# Substitutions in a nanobody against acyl carrier protein

Target, a bacterial acyl carrier protein: MMSLTKAQIEEKVKNVVCNQLQVDASEVKADSLFVDDLGADSLDLTELAVAFEDEFDIEIPEADFGQLSTVAGVVDYIQGRLS

Starting nanobody, numbered sequentially: EVQLVESGGGLVQPGGSLTLSCAASGSIFSFNAMAWYRQAPGKKRELVAGIASDGGTRYMDSVKGRFTISRDNAKNSVYLQMNSLRAEDTAVYYCAALYIGEGGELSLYWGQGTLVTVSS

Predicted structure:
């Protein structure tokens, strides 16, 4: 019905990140890098990808994954996919 | 272009065993992680087992002690030995491979899936 706002997308993305990486919301900033700042390992990255696809009911092509290194990058990507 | 091809699925009785295989083609690089996910009808995909390039493994709780993941880096392949199969293991099993390129760019590849049915 109504599309999600950017703020709503960001809230959902942050919740996924907090749950998957077991970090506090206070540690998660828009420019946080999943690997370098939030400690994701390679298996965590596969789980994040699946969790984002499931949360927003989308499929992320292999070519697009390079845009998904930060919270802001994911939010912008999802916003573009849902528009 | 990278393609992941799964094999080894099929129909098996409870208590039986299957070995799933996944080979990557079209790749000249080693993957940072390879994993098996599964999806049963009406359920979300879930990680079954994963293995990192350093040999580190991760298993979902319900398969620990029954499933073993392994990889052969020379063949760019990952395997899942499934023992003591139960009806709840029935799902489509997907191979996944993660590559972290120069500059930290992520690439995640998926296979087409192989069906495992555990039924009397």
């Amino acid at each position: 019905m109504m599309s999600l706002t950017k703020a709503q997308i960001e809230e959902k993305v942050k919740n996924v990140v907090c749950n998957q990486l077991q970090v506090d919301a206070s540690e998660v900033k828009a420019d946080s890098l999943f690997v370098d700042d939030l400690g994701a390992d390679s298996l965590d990255l596969t789980e994040l990808a699946v969790a984002f696809e499931d949360e927003f009911d989308i499929e992320i092509p292999e070519a697009d994954f390079g845009q998904l290194s930060t919270v802001a990058g994911v939010v912008d990507y999802i916003q573009g996919r849902l528009s | 272009e990278v393609q992941l091809v799964e094999s080894g699925g099929g129909l098996v009785q409870p208590g039986g065993s299957l070995t799933l295989s996944c080979a990557a083609s079209g790749s000249i690089f080693s993957f940072n992680a390879m994993a098996w996910y599964r999806q049963a009808p009406g359920k979300k995909r879930e990680l079954v087992a994963g293995i990192a390039s350093d040999g580190g493994t991760r298993y979902m709780d319900s398969v620990k002690g029954r499933f073993t993941i392994s990889r052969d880096n020379a063949k760019n392949s990952v395997y899942l030995q499934m023992n003591s199969l139960r009806a709840e293991d029935t799902a489509v099993y997907y191979c996944a491979a993660l590559y972290i390129g120069e500059g930290g760019e992520l690439s995640l590849y998926w296979g087409q899936g192989t069906l495992v049915t555990v039924s009397s």

All structures and binding outcomes here are predictions from a modelled interface, not measurements.

## L98→F + I100→T

In the binder's CDR3, L98 rests against target S42, L45 and T46, and I100 against L45. Which way does predicted affinity move with L98→F + I100→T?

Prediction: Downward, so the starting design remains the current lead. F98 keeps the same partners, but T100 only grazes target L45, and binder R45 loses its salt bridge to target D54. Either substitution could be responsible.

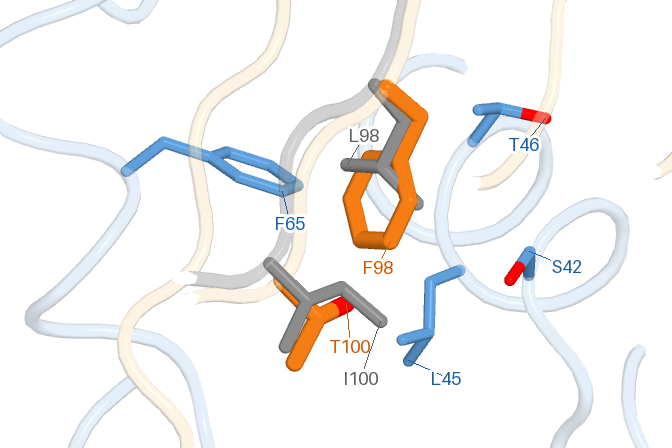
L98→F + I100→T near target S42, L45, T46 and F65, with old side chains gray, new ones orange and target residues blue. The close-ups each come from a single predicted structure, whose polar contacts are dashed; the text counts only contacts that most of the models share.

## G50→T

Binder G50, in CDR2, just brushes target L43. Could G50→T give a tighter modelled hold?

Prediction: No, a far looser one. No reliable bound structure emerges, perhaps because threonine needs room that glycine leaves free.

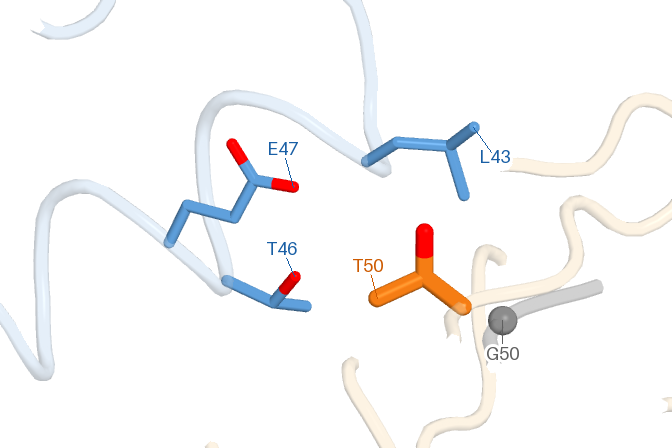
G50→T near target L43, T46 and E47.

## L98→E + L106→Q

Binder L98 contacts target S42, L45 and T46. L106, also in CDR3, meets target L45 and F65 and shares a backbone hydrogen bond with G66. Would this mutant be a stronger or weaker predicted binder?

Prediction: Weaker, it seems. Q106 keeps its packing without the backbone bond, and E98 loses target L45. A carboxylate probably suits this partly nonpolar patch of an acidic target poorly, though this mutant cannot separate the two effects.

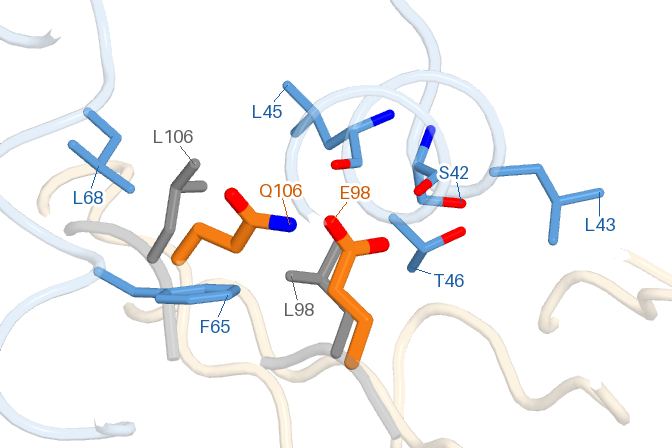
L98→E + L106→Q near target S42, L45, T46 and F65.

## A33→Q

Binder A33, in CDR1, lies against target S42 and L43. Which is expected to bind more tightly, the A33→Q mutant or the current lead?

Prediction: The current lead, by far. The mutant cannot be placed confidently on the target, suggesting that glutamine is too large here.

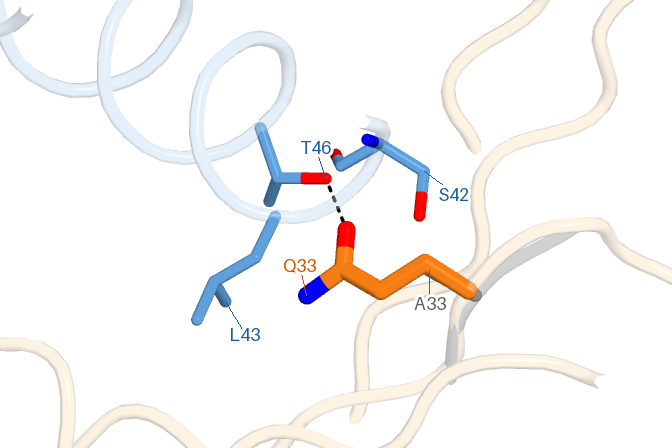
A33→Q near target S42, L43 and T46.

## G50→L

Leucine replaces binder G50, which lightly touches target L43. In which direction does computed affinity move?

Prediction: Sharply downward. As with threonine, no dependable complex results, reinforcing the inference that this position has little room.

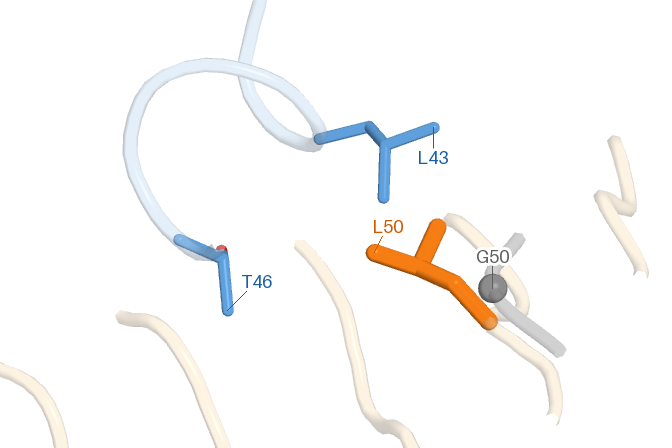
G50→L near target L43 and T46.

## M34→W + R58→N

Binder M34, in CDR1, grazes target L43. R58, in CDR2, leans on that leucine and forms salt bridges with target D41, D44 and E47. Could these substitutions tighten the predicted hold?

Prediction: No, it is much looser, with no convincing bound arrangement. Neutral asparagine cannot form salt bridges, and tryptophan might disturb the nanobody's core. Either could explain the drop.

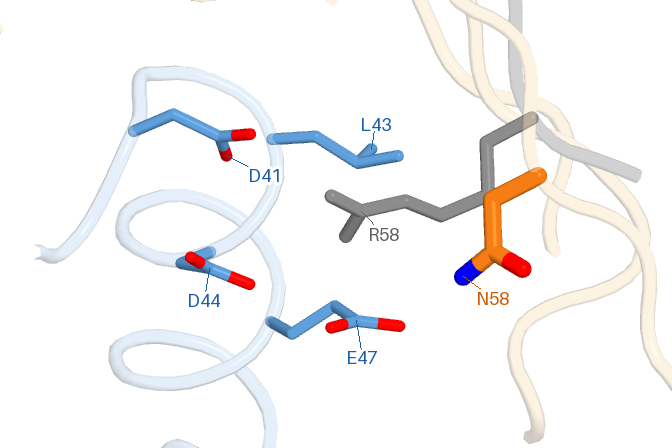
R58→N near target D41, L43, D44 and E47.

## G104→A

Binder G104, in CDR3, scarcely reaches target S69. Would G104→A make a stronger or weaker candidate in the model?

Prediction: Neither; it seems equivalent, and the current lead keeps glycine. Alanine makes the same faint contact, so its methyl group apparently adds little.

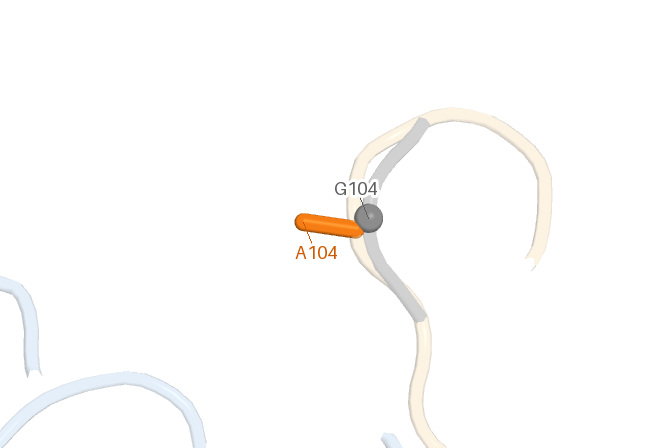
G104→A, with no target residue close enough to draw.

## L108→Y

Binder L108, in CDR3, sits against target F65. Which has the tighter predicted binding, the L108→Y mutant or the current lead?

Prediction: The current lead. Y108 retains target F65 and hydrogen-bonds to T46, but the binder shifts. Its I100 and E105 gain contacts, while its N32 and A33 lose theirs with target S42. Accommodating the ring may cost more than the new bond repays.

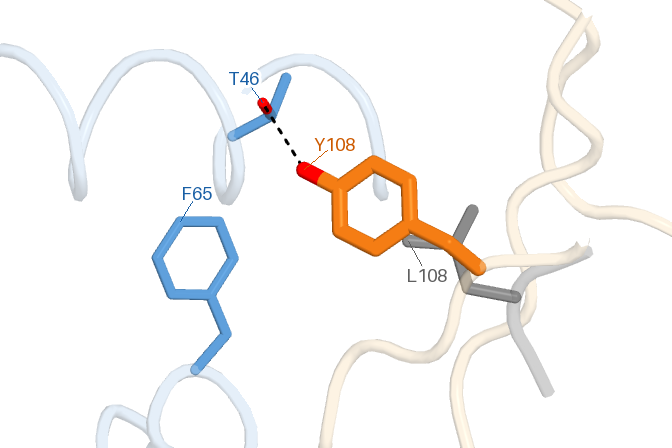
L108→Y near target T46 and F65, with the old binder overlaid on the new pose.

## L106→Q

Glutamine alone now replaces binder L106, which contacts target L45 and F65 and bonds to the G66 backbone. Which way does predicted affinity move?

Prediction: Upward, and this mutant becomes the current lead. Q106 retains only target F65 in this model, so the contacts do not explain the gain. The result does implicate L98→E in the earlier pair's decline.

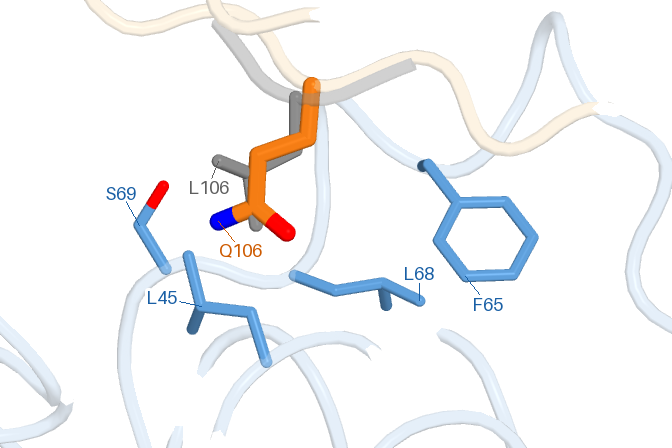
L106→Q near target L45, F65, L68 and S69.

## N32→P + L108→Y

Binder N32, in CDR1, makes a backbone hydrogen bond to target S42, and binder L108 touches target F65. Could this pair give a tighter modelled hold?

Prediction: No, a far looser one, without a trustworthy complex. L108→Y is already unfavorable in the starting design, and proline, which restricts the backbone and lacks an amide hydrogen, may also distort CDR1.

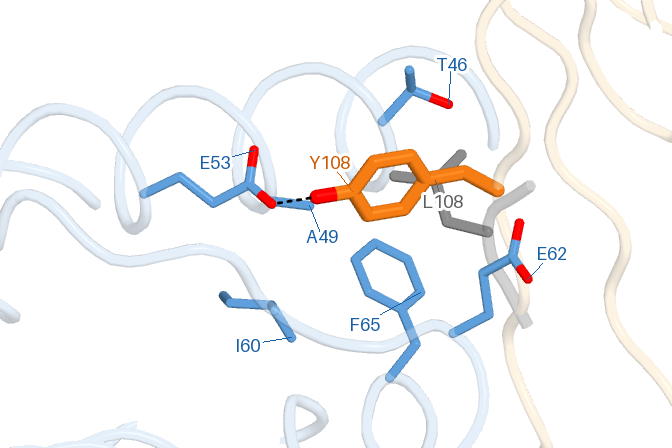
L108→Y near target T46, A49, E62 and F65.

## R58→H + E105→L

Binder R58 pairs with target D41, D44 and E47, while E105, in CDR3, has no consistent partner. Would this mutant be a stronger or weaker predicted binder?

Prediction: Much weaker, it seems. H58 only skims target L43, and L105 remains unengaged. Histidine is shorter than arginine and mostly neutral, so the lost salt bridges are the likeliest cause, although neither substitution is tested alone.

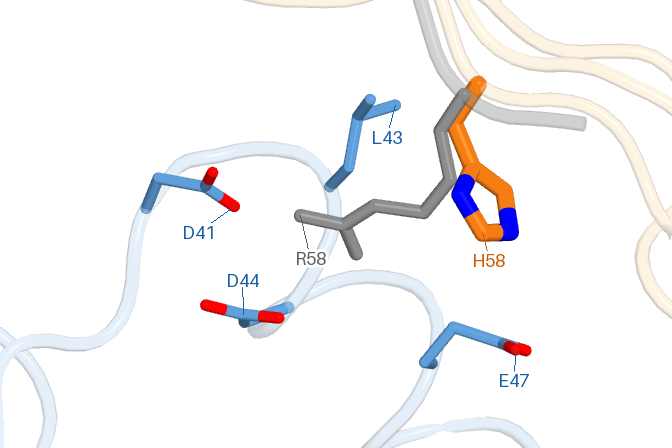
R58→H near target D41, L43, D44 and E47.

## S30→T

Binder S30, in CDR1, makes no lasting target contact. Which is expected to bind more tightly, the S30→T mutant or the current lead?

Prediction: Neither; they look equivalent, and serine stays. Threonine also finds no regular partner, presumably because it lies outside the interface.

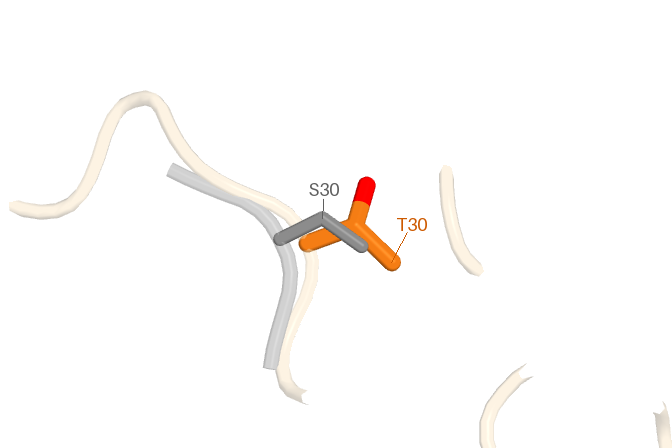
S30→T, with no target residue close enough to draw.

## L98→A

Alanine shortens binder L98, which nestles against target S42, L45 and T46. Where does computed affinity go?

Prediction: Downward. A98 only brushes target S42 and T46. Binder I100 picks up target S42 and L45, but apparently cannot make up for leucine's missing bulk.

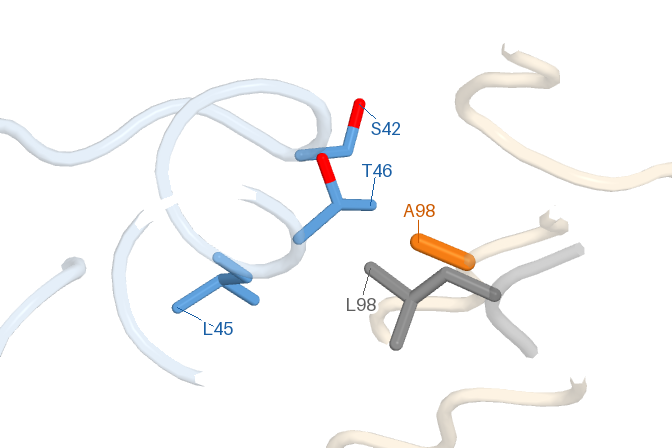
L98→A near target S42, L45 and T46.

## A52→E

Binder A52, in CDR2, has only glancing contact with target S42 and L43. Could A52→E tighten the predicted hold?

Prediction: Yes, and it joins Q106 in the current lead. E52 presses against target L43 and hydrogen-bonds to its backbone. That added reach seems to outweigh both the nearby negative charge of target D41 and the loss of hydrogen bonds from binder N32 and Y37.

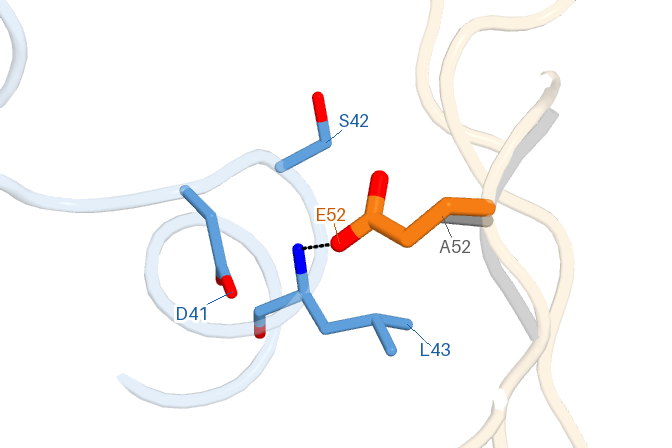
A52→E near target D41, S42 and L43.

## L98→R

In the current lead, L98 contacts target S42 and L45. Would L98→R make a stronger or weaker candidate in the model?

Prediction: Far weaker, it seems. R98 keeps only target L45. Binder Y37 loses hydrogen bonds to target T46 and E47, and Q106 loses a backbone bond to target G66 that is present in the current lead. Despite the target's acidity, a long, charged side chain probably fits badly here.

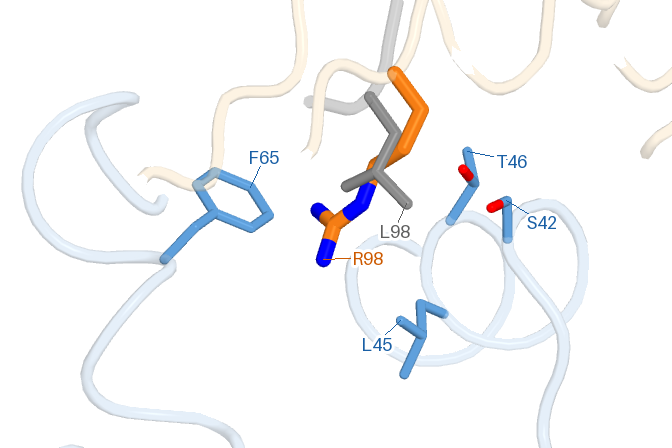
L98→R near target S42, L45, T46 and F65.

## E52→L + Q106→F

Binder E52 bonds to the backbone of target L43, close to D41, while binder Q106 contacts target F65 and G66. Which is predicted to bind more tightly, this mutant or the current lead?

Prediction: The mutant, which becomes the current lead. L52 fits against target S42 and L43, and F106 spans target L45, F65 and L68. Both positions give up a hydrogen bond, but broader nonpolar packing and relief of charge repulsion plausibly compensate. Each substitution's share is unknown.

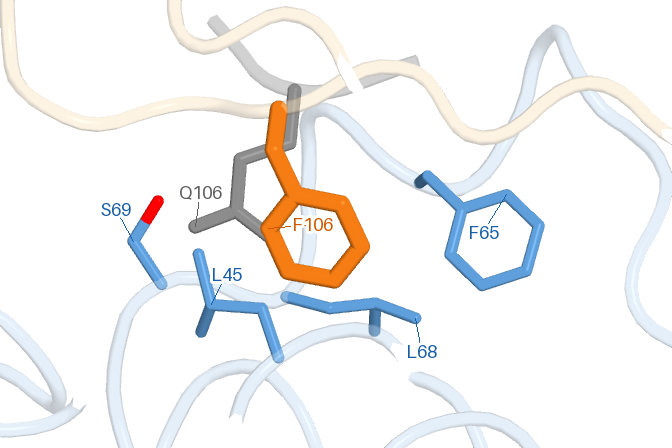
Q106→F near target L45, F65, L68 and S69.

## L98→S

Binder L98 again touches target S42, L45 and T46. Which way does predicted affinity move with L98→S?

Prediction: Downward. S98 hydrogen-bonds to target S42 and T46 but loses leucine's packing, and binder Y37 loses hydrogen bonds. Polar bonds appear a poor exchange for filling this space.

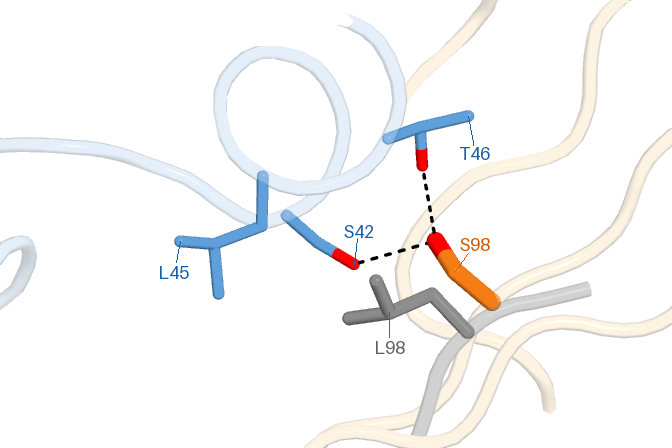
L98→S near target S42, L45 and T46.

## What does this target want from a binder?

The best design carries A52→L + L106→F relative to the start. It has a confidently modelled interface and is predicted to bind far better.

Final sequence: EVQLVESGGGLVQPGGSLTLSCAASGSIFSFNAMAWYRQAPGKKRELVAGILSDGGTRYMDSVKGRFTISRDNAKNSVYLQMNSLRAEDTAVYYCAALYIGEGGEFSLYWGQGTLVTVSS

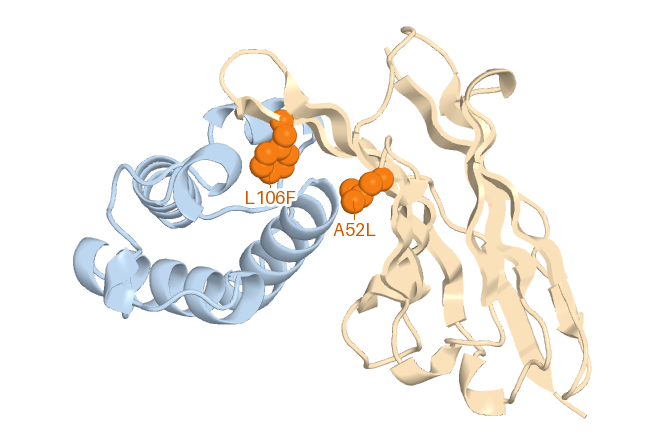
The final complex, with the target pale blue, the binder pale orange and side chains that differ from the start as orange spheres.

The predictions favor arginine at binder position 58, facing target D41, D44 and E47, and leucine at 98, against target S42, L45 and T46. Every mutant that replaces either fares worse. Binder framework residues, never varied, complete the interface: Y37 hydrogen-bonds to target T46 and E47, R45 pairs with target E53, and W110 rests on target V50.

Gains come at binder positions 52 and 106. Position 52 seems to want enough length to pack against target L43. At 106, glutamine improves on leucine, so hydrophobicity alone is not the rule, yet the best combination pairs L52 with F106 across target L45, F65 and L68.

The predictions argue against enlarging binder A33 or G50, placing tyrosine at 108, or making 98 small or charged. Conservative substitutions at the peripheral positions 30 and 104 make little difference.